Refining a minibinder against a Haematospirillum phasin domain-containing protein

The target is a phasin domain-containing protein from Haematospirillum, possibly one domain of the full protein. Its binding site is a largely hydrophobic stretch of helices and nearby loops, with some polar side chains among them.

Target sequence: MADSPQTTPTFLYPGILVIALMLWLPPRPAFGSPETGADESIMQISVAFAECSGFYRALSMASRNRRTAEQIGQIGTDVGVTATLIASLSMEWDQAMSFTRHVAGQSASRWKPAINARNPSVLQHYLACESLGALHGDLSIEGQDRTIPDNP

Starting binder, 64 residues: MKLIKFLYKLLILLQMYRYGKVSREEVVEFIEKNFDEFKELKEQAVEKRKSNKKTVKKFKKILD

Co-folded model of the target and the binder:
Amino acid sequence: MADSPQTTPTFLYPGILVIALMLWLPPRPAFGSPETGADESIMQISVAFAECSGFYRALSMASRNRRTAEQIGQIGTDVGVTATLIASLSMEWDQAMSFTRHVAGQSASRWKPAINARNPSVLQHYLACESLGALHGDLSIEGQDRTIPDNP
Amino acid sequence: MKLIKFLYKLLILLQMYRYGKVSREEVVEFIEKNFDEFKELKEQAVEKRKSNKKTVKKFKKILD
């Protein structure tokens, strides 16, 4: 909390903080609208991308090859942007960014020790994320080699 | 629908939504229509990729 001037009387804040909290986040009738299928699907997909984004960032930090680390880190960034775009379908952009960055950070922290220990679960998670990351990697690294398949 | 095709279409729709070319409802409808398939395809892709030598080799290269 930022240090405020303390020369004021002891209860100078007669509910200012309460009002600010109410104004910043007015009471929505639906705290986490749990039963709308659309919001649940959106959030599950966004979380999947954000978790993979954090995982890719942790892999990038553990990679000893600078070029590989840059490539994997860029994939992580691109996947994270996609996670935010998906979350923005159900919340404001800044809120979506804060949410997905938080999920990605938690994922990176969770996976760092497993990556350092070469836990077999790391490969399995990489395989799960590769479906999400491969498209981003191909598009950002080469682009010309992959065209969008538009044939039936 | 293949997982890659779903993801690619989703990415295109998200970009169009970002620039105001499609409505939020259109993107949400695409997601809802394909969500159950997405879950199944994700599980299948993990099993298929377990035997993919190229993918496993790529992973080992990242850590080595």

The binder has three helices. The first lies against target L85, L89 and L135, the second runs from target A38 and I45 to L127 and A128, and the third reaches target L59, I72 and Y126. All structures and outcomes here are computed, not measured. Each trial mutates the current lead, the best design so far, and is compared with it.

Trial 1. E32V+K58P comes out behind in the prediction. In the second helix, binder V32 still touches target A38 but loses the glutamate's hydrogen bond to its backbone. In the third, binder P58 gives up a salt bridge with target E130 and only grazes target Y126. Proline may also disturb the helix, though the two mutations cannot be judged separately.

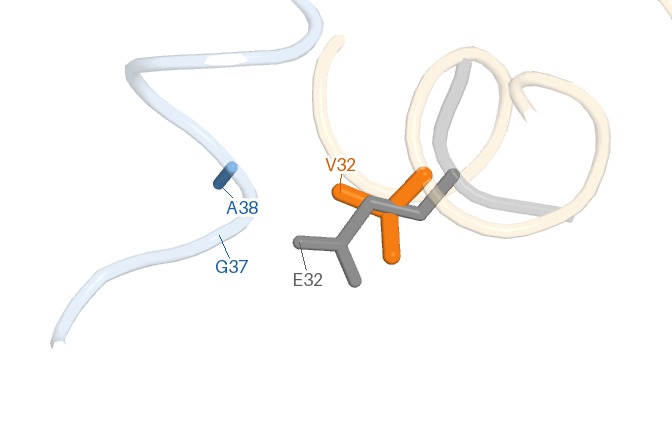
E32V near target G37 and A38, with the old side chain gray, the new one orange and target residues blue. In every panel, a dashed line is a polar contact in that particular model; the description keeps to bonds found in a majority of the models.

Trial 2. I12K comes out level in the prediction. Neither isoleucine nor lysine at this first-helix position holds a steady contact with the target, which probably explains why a charge is tolerated. The starting design remains the current lead.

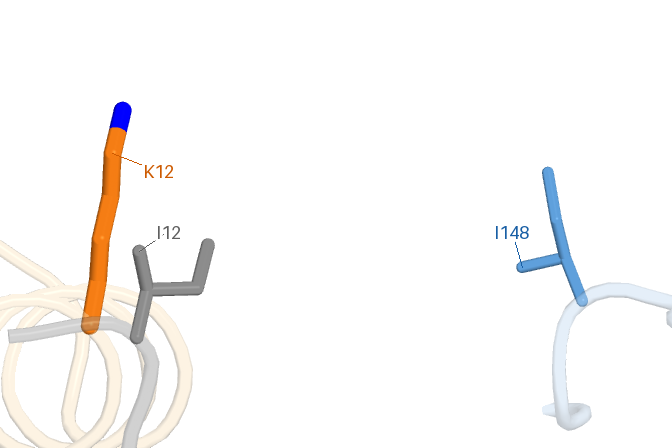
I12K, shown with target I148.

Trial 3. With F59V, the design falls behind in the prediction. Binder F59, in the third helix, rests against target V122, L123 and Y126. Valine keeps L123 and Y126 but no longer reaches V122, and binder L3 loses touch with target S131. The larger ring likely covers this hydrophobic patch better.

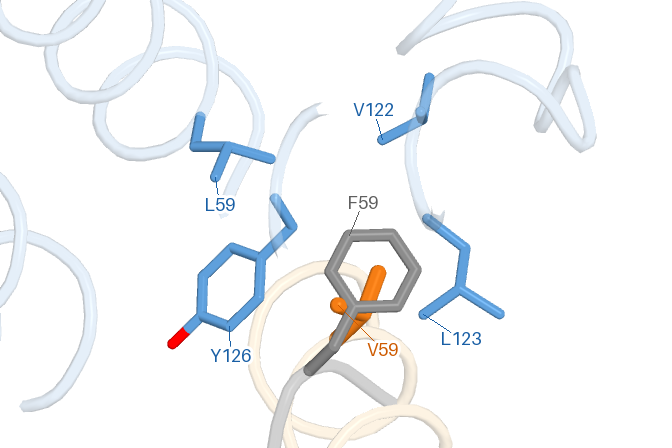
F59V beside target L59, V122, L123 and Y126.

Trial 4. The prediction puts E32Y+V46I behind. Binder Y32 touches target A38 without the earlier hydrogen bond. Farther along the second helix, binder V46 sits against target A128, whereas isoleucine finds no steady contact. A larger hydrophobic side chain need not pack better, although either mutation could be responsible.

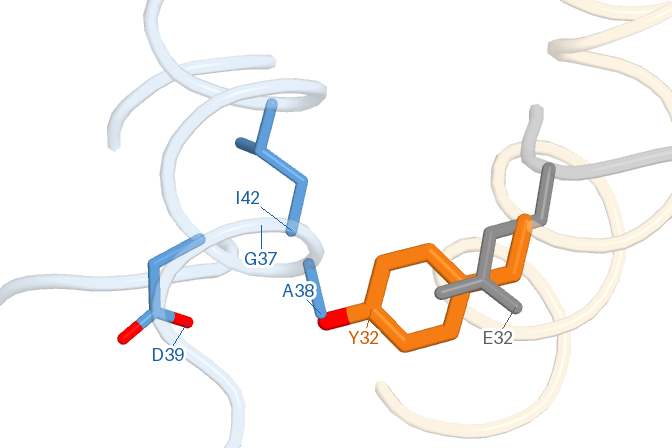
E32Y with target G37, A38, D39 and I42.

Trial 5. K42M+A45S comes out ahead in the prediction and becomes the current lead. In the second helix, binder K42 only brushes target A48, while the flexible, nonpolar methionine settles against target A128, S131 and L132. One turn later, binder S45 turns alanine's marginal contact with target S131 into a hydrogen bond. Both the packing and the polar pairing plausibly help, in unknown shares.

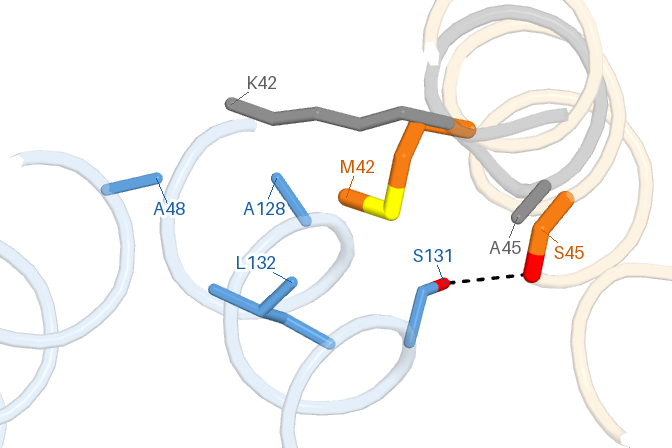
K42M+A45S among target A48, A128, S131 and L132.

Trial 6. Y17K moves ahead in the prediction and joins the current lead. Tyrosine and lysine both lie against target L89 from the first helix, so the contacts do not explain the gain. Lysine's carbon chain may preserve the packing while its charged tip faces water.

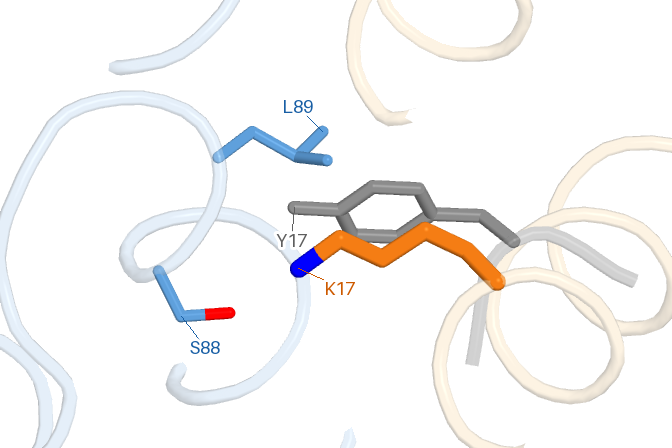
Y17K next to target S88 and L89.

Trial 7. Y8K+V46A lands far behind in the prediction. Binder K8, in the first helix, keeps tyrosine's contact with target L135. Binder V46 spans target L127 and A128 in the current lead, but alanine reaches only A128. Contacts also shift elsewhere, with binder F38 leaving target L132 and binder M42 leaving target S131. This trial alone cannot say which mutation matters.

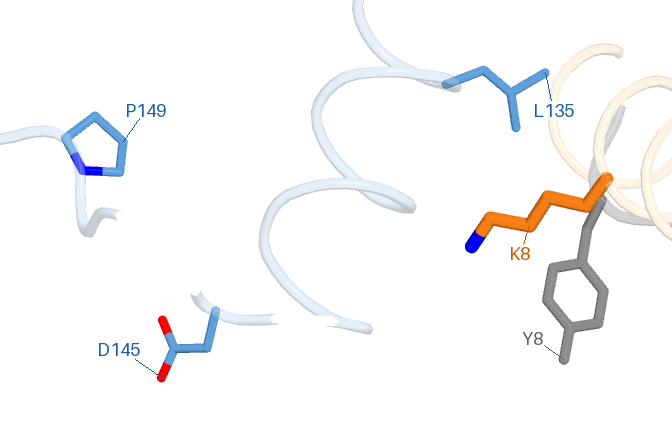
Y8K with target L135, D145 and P149.

Trial 8. For V46A+K58R, the prediction places the design far behind. Binder R58 preserves lysine's salt bridge with target E130, while binder A46 has no steady target contact. The same contacts of binder F38 and M42 disappear again, which casts suspicion on the shared alanine.

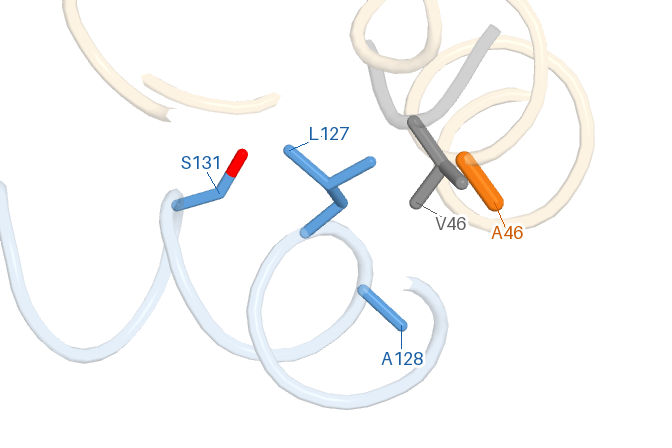
V46A, from the pair V46A+K58R, near target L127, A128 and S131.

Trial 9. V46A alone comes out far behind in the prediction. Alanine touches target A128 but misses target L127, and binder F38 and M42 lose the same partners once more. This mutation is enough to account for the previous two outcomes, leaving the effects of Y8K and K58R unknown. Since isoleucine also loses contact here, valine seems the right size to seat the second helix.

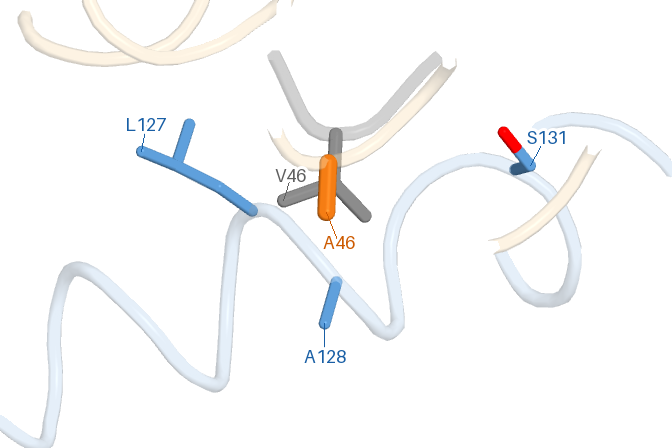
V46A beside target L127, A128 and S131.

Trial 10. L41I drops far behind in the prediction. Neither side chain at this second-helix position steadily touches the target, so direct contacts offer no explanation. Elsewhere, binder I4 loses target L135 and binder V46 loses target L127. Isoleucine branches closer to the backbone than leucine and may alter how the binder's own helices fit together.

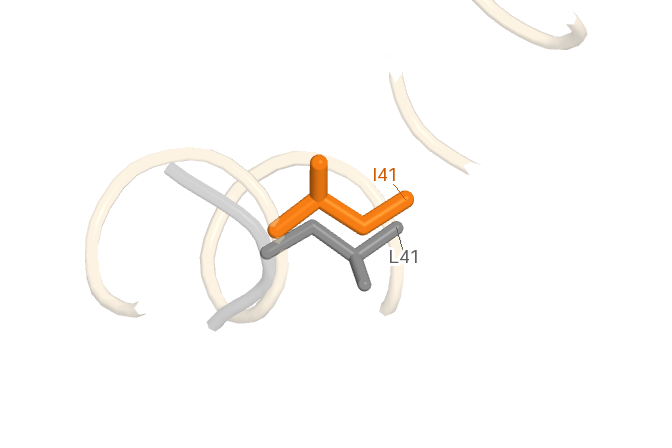
L41I, with no target residue close enough to be drawn.

Trial 11. The pair Q15S+R49S finishes far behind in the prediction. Binder position 15, in the first helix, has no steady target contact before or after. Binder R49, in the second, lies along target L127 and E130 and hydrogen-bonds to target S131, but the short serine retains only L127. Binder M42 also loses target S131 and L132. Removing arginine's reach is the likelier cause, though it is not tested alone.

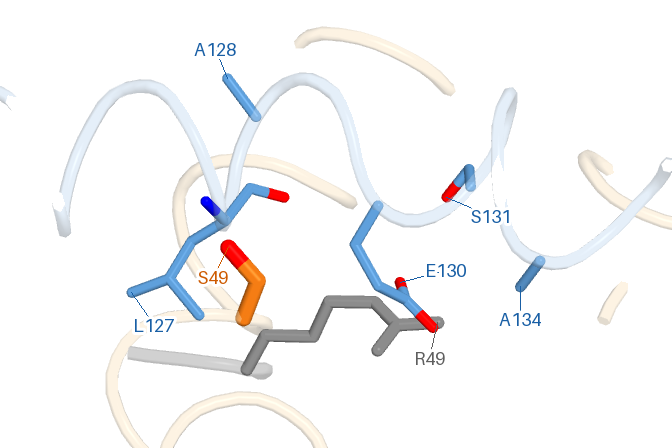
R49S with target L127, A128, E130, S131 and A134.

Trial 12. S45H+K50W comes out behind in the prediction. Binder H45 keeps the hydrogen bond to target S131 and adds one to target E130. Binder W50 extends lysine's contact with target L127 to L123 and Q124. Yet binder F38, M42 and R49 lose target L132, S131 and E130, respectively. The bulkier pair may gain local contacts at the expense of the second helix's overall fit.

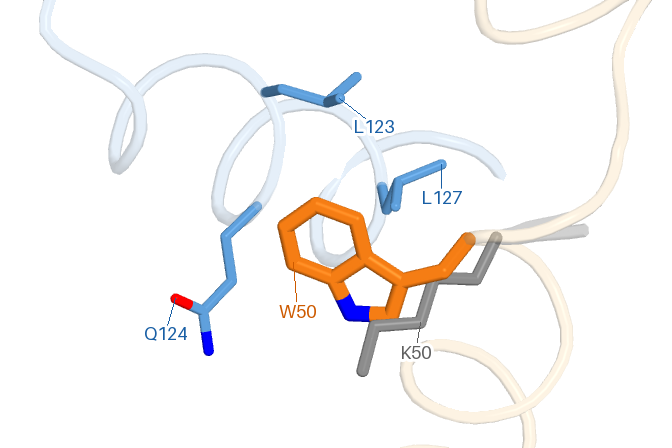
K50W against target L123, Q124 and L127.

Trial 13. The prediction leaves I62K+L63F far behind. At the end of the third helix, binder I62 nestles among target L59, T68, I72 and Y126 and forms a backbone hydrogen bond with target S63. Lysine merely skims T68 and Y126. Binder F63 keeps leucine's contact with target L59 but trades target I115 for I72, and the salt bridge from binder K58 to target E130 disappears. A charge probably suits this mostly nonpolar pocket poorly, though phenylalanine may contribute too.

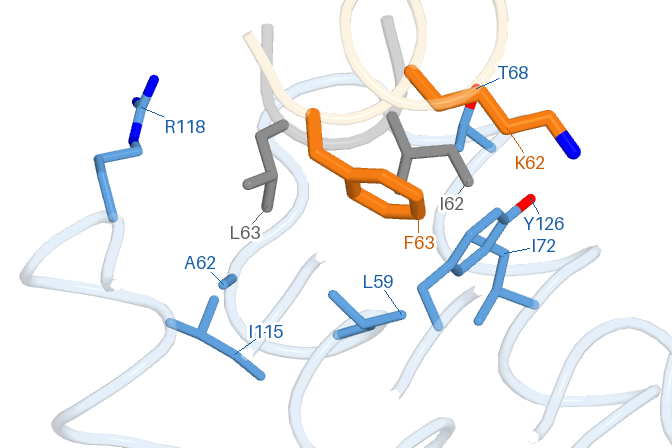
I62K+L63F among target L59, T68, I72, I115, R118 and Y126.

Trial 14. F38S trails far behind in the prediction. From the second helix, binder F38 bridges target I45 and L132, and serine holds neither. Binder M42 and S45 also lose their contact and hydrogen bond with target S131. The ring appears both to cover hydrophobic surface and to keep nearby binder residues in position.

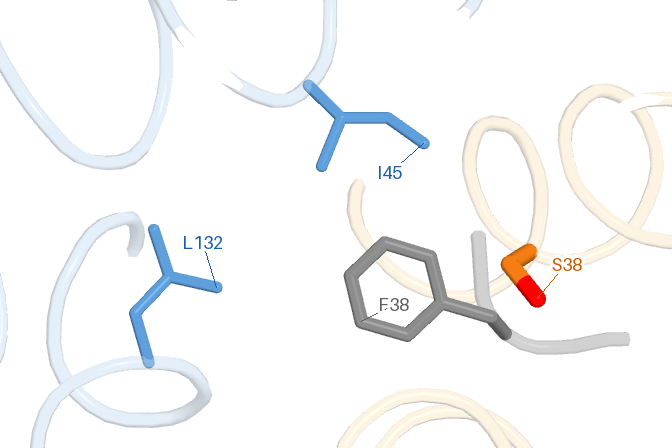
F38S near target I45 and L132.

Trial 15. E32R+K50A+K58L+D64N comes out ahead in the prediction, and all four mutations enter the current lead. Binder R32 touches target A38, as the glutamate does in the preceding lead. Binder A50 nearly lets go of target L127, and the terminal N64, like the aspartate it replaces, hardly meets target R64. The clearest change is binder L58, which exchanges the salt bridge with target E130 for packing against target L139 and S140. That nonpolar contact may help, but no single mutation can take the credit. The salt bridge is evidently dispensable in this combination.

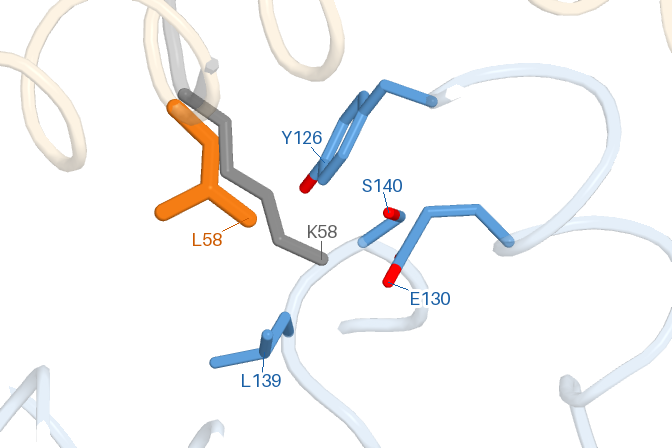
K58L with target Y126, E130, L139 and S140.

Trial 16. L7F+L14G+F35G+L58I comes out far behind in the prediction. In the current lead, binder L7 contacts target L132 and L135, and binder L14 contacts target L85, I86 and L89. Binder F35 covers target S41, Q44 and I45, while binder L58 meets target L139 and S140. The mutant cannot be placed reliably on the target, so its contacts are unknown. The glycines remove large hydrophobic side chains and may weaken two helices, a plausible cause that is not isolated.

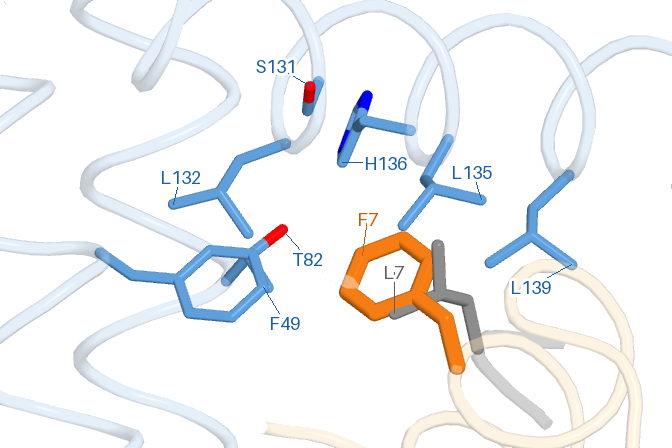
L7F with target F49, T82, S131, L132, L135, H136 and L139.

The best design overall is the lead from trial 15, carrying Y17K+E32R+K42M+A45S+K50A+K58L+D64N. It comes out far ahead of the start in the prediction, with a confidently modelled interface.

Final sequence: MKLIKFLYKLLILLQMKRYGKVSREEVVEFIRKNFDEFKELMEQSVEKRASNKKTVKLFKKILN

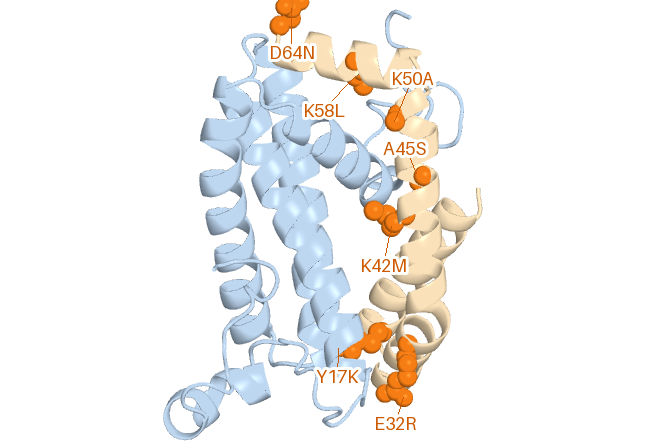
The final complex, with the target pale blue, the binder pale orange and side chains that differ from the start as orange spheres.

For this target, the predictions favor well-fitted hydrophobic packing from all three binder helices. In the first, leucines at 7, 11 and 14 cover the surface from target L85 to L135, although none is tested alone. Lysine is preferred to tyrosine at binder position 17.

In the second helix, the clearest preferences are a large ring at 38, against target I45 and L132, and valine at 46, against target L127 and A128. Binder F35 adds further cover. Methionine at 42 and a small hydrogen-bonding serine at 45 are favored together, and the long R49 appears useful beside target E130 and S131.

In the third helix, the predictions favor phenylalanine at 59 against target V122, L123 and Y126. They also favor aliphatic side chains at 62 and 63 near target L59 and, as part of a combination, leucine at 58.

The predictions argue against shrinking binder F38, V46 or F59, and against isoleucine in place of binder L41, even though that residue lacks a steady target contact. With less certainty, they discourage a charge at 62, proline or glycine within the helices, and added bulk at 45 and 50 together.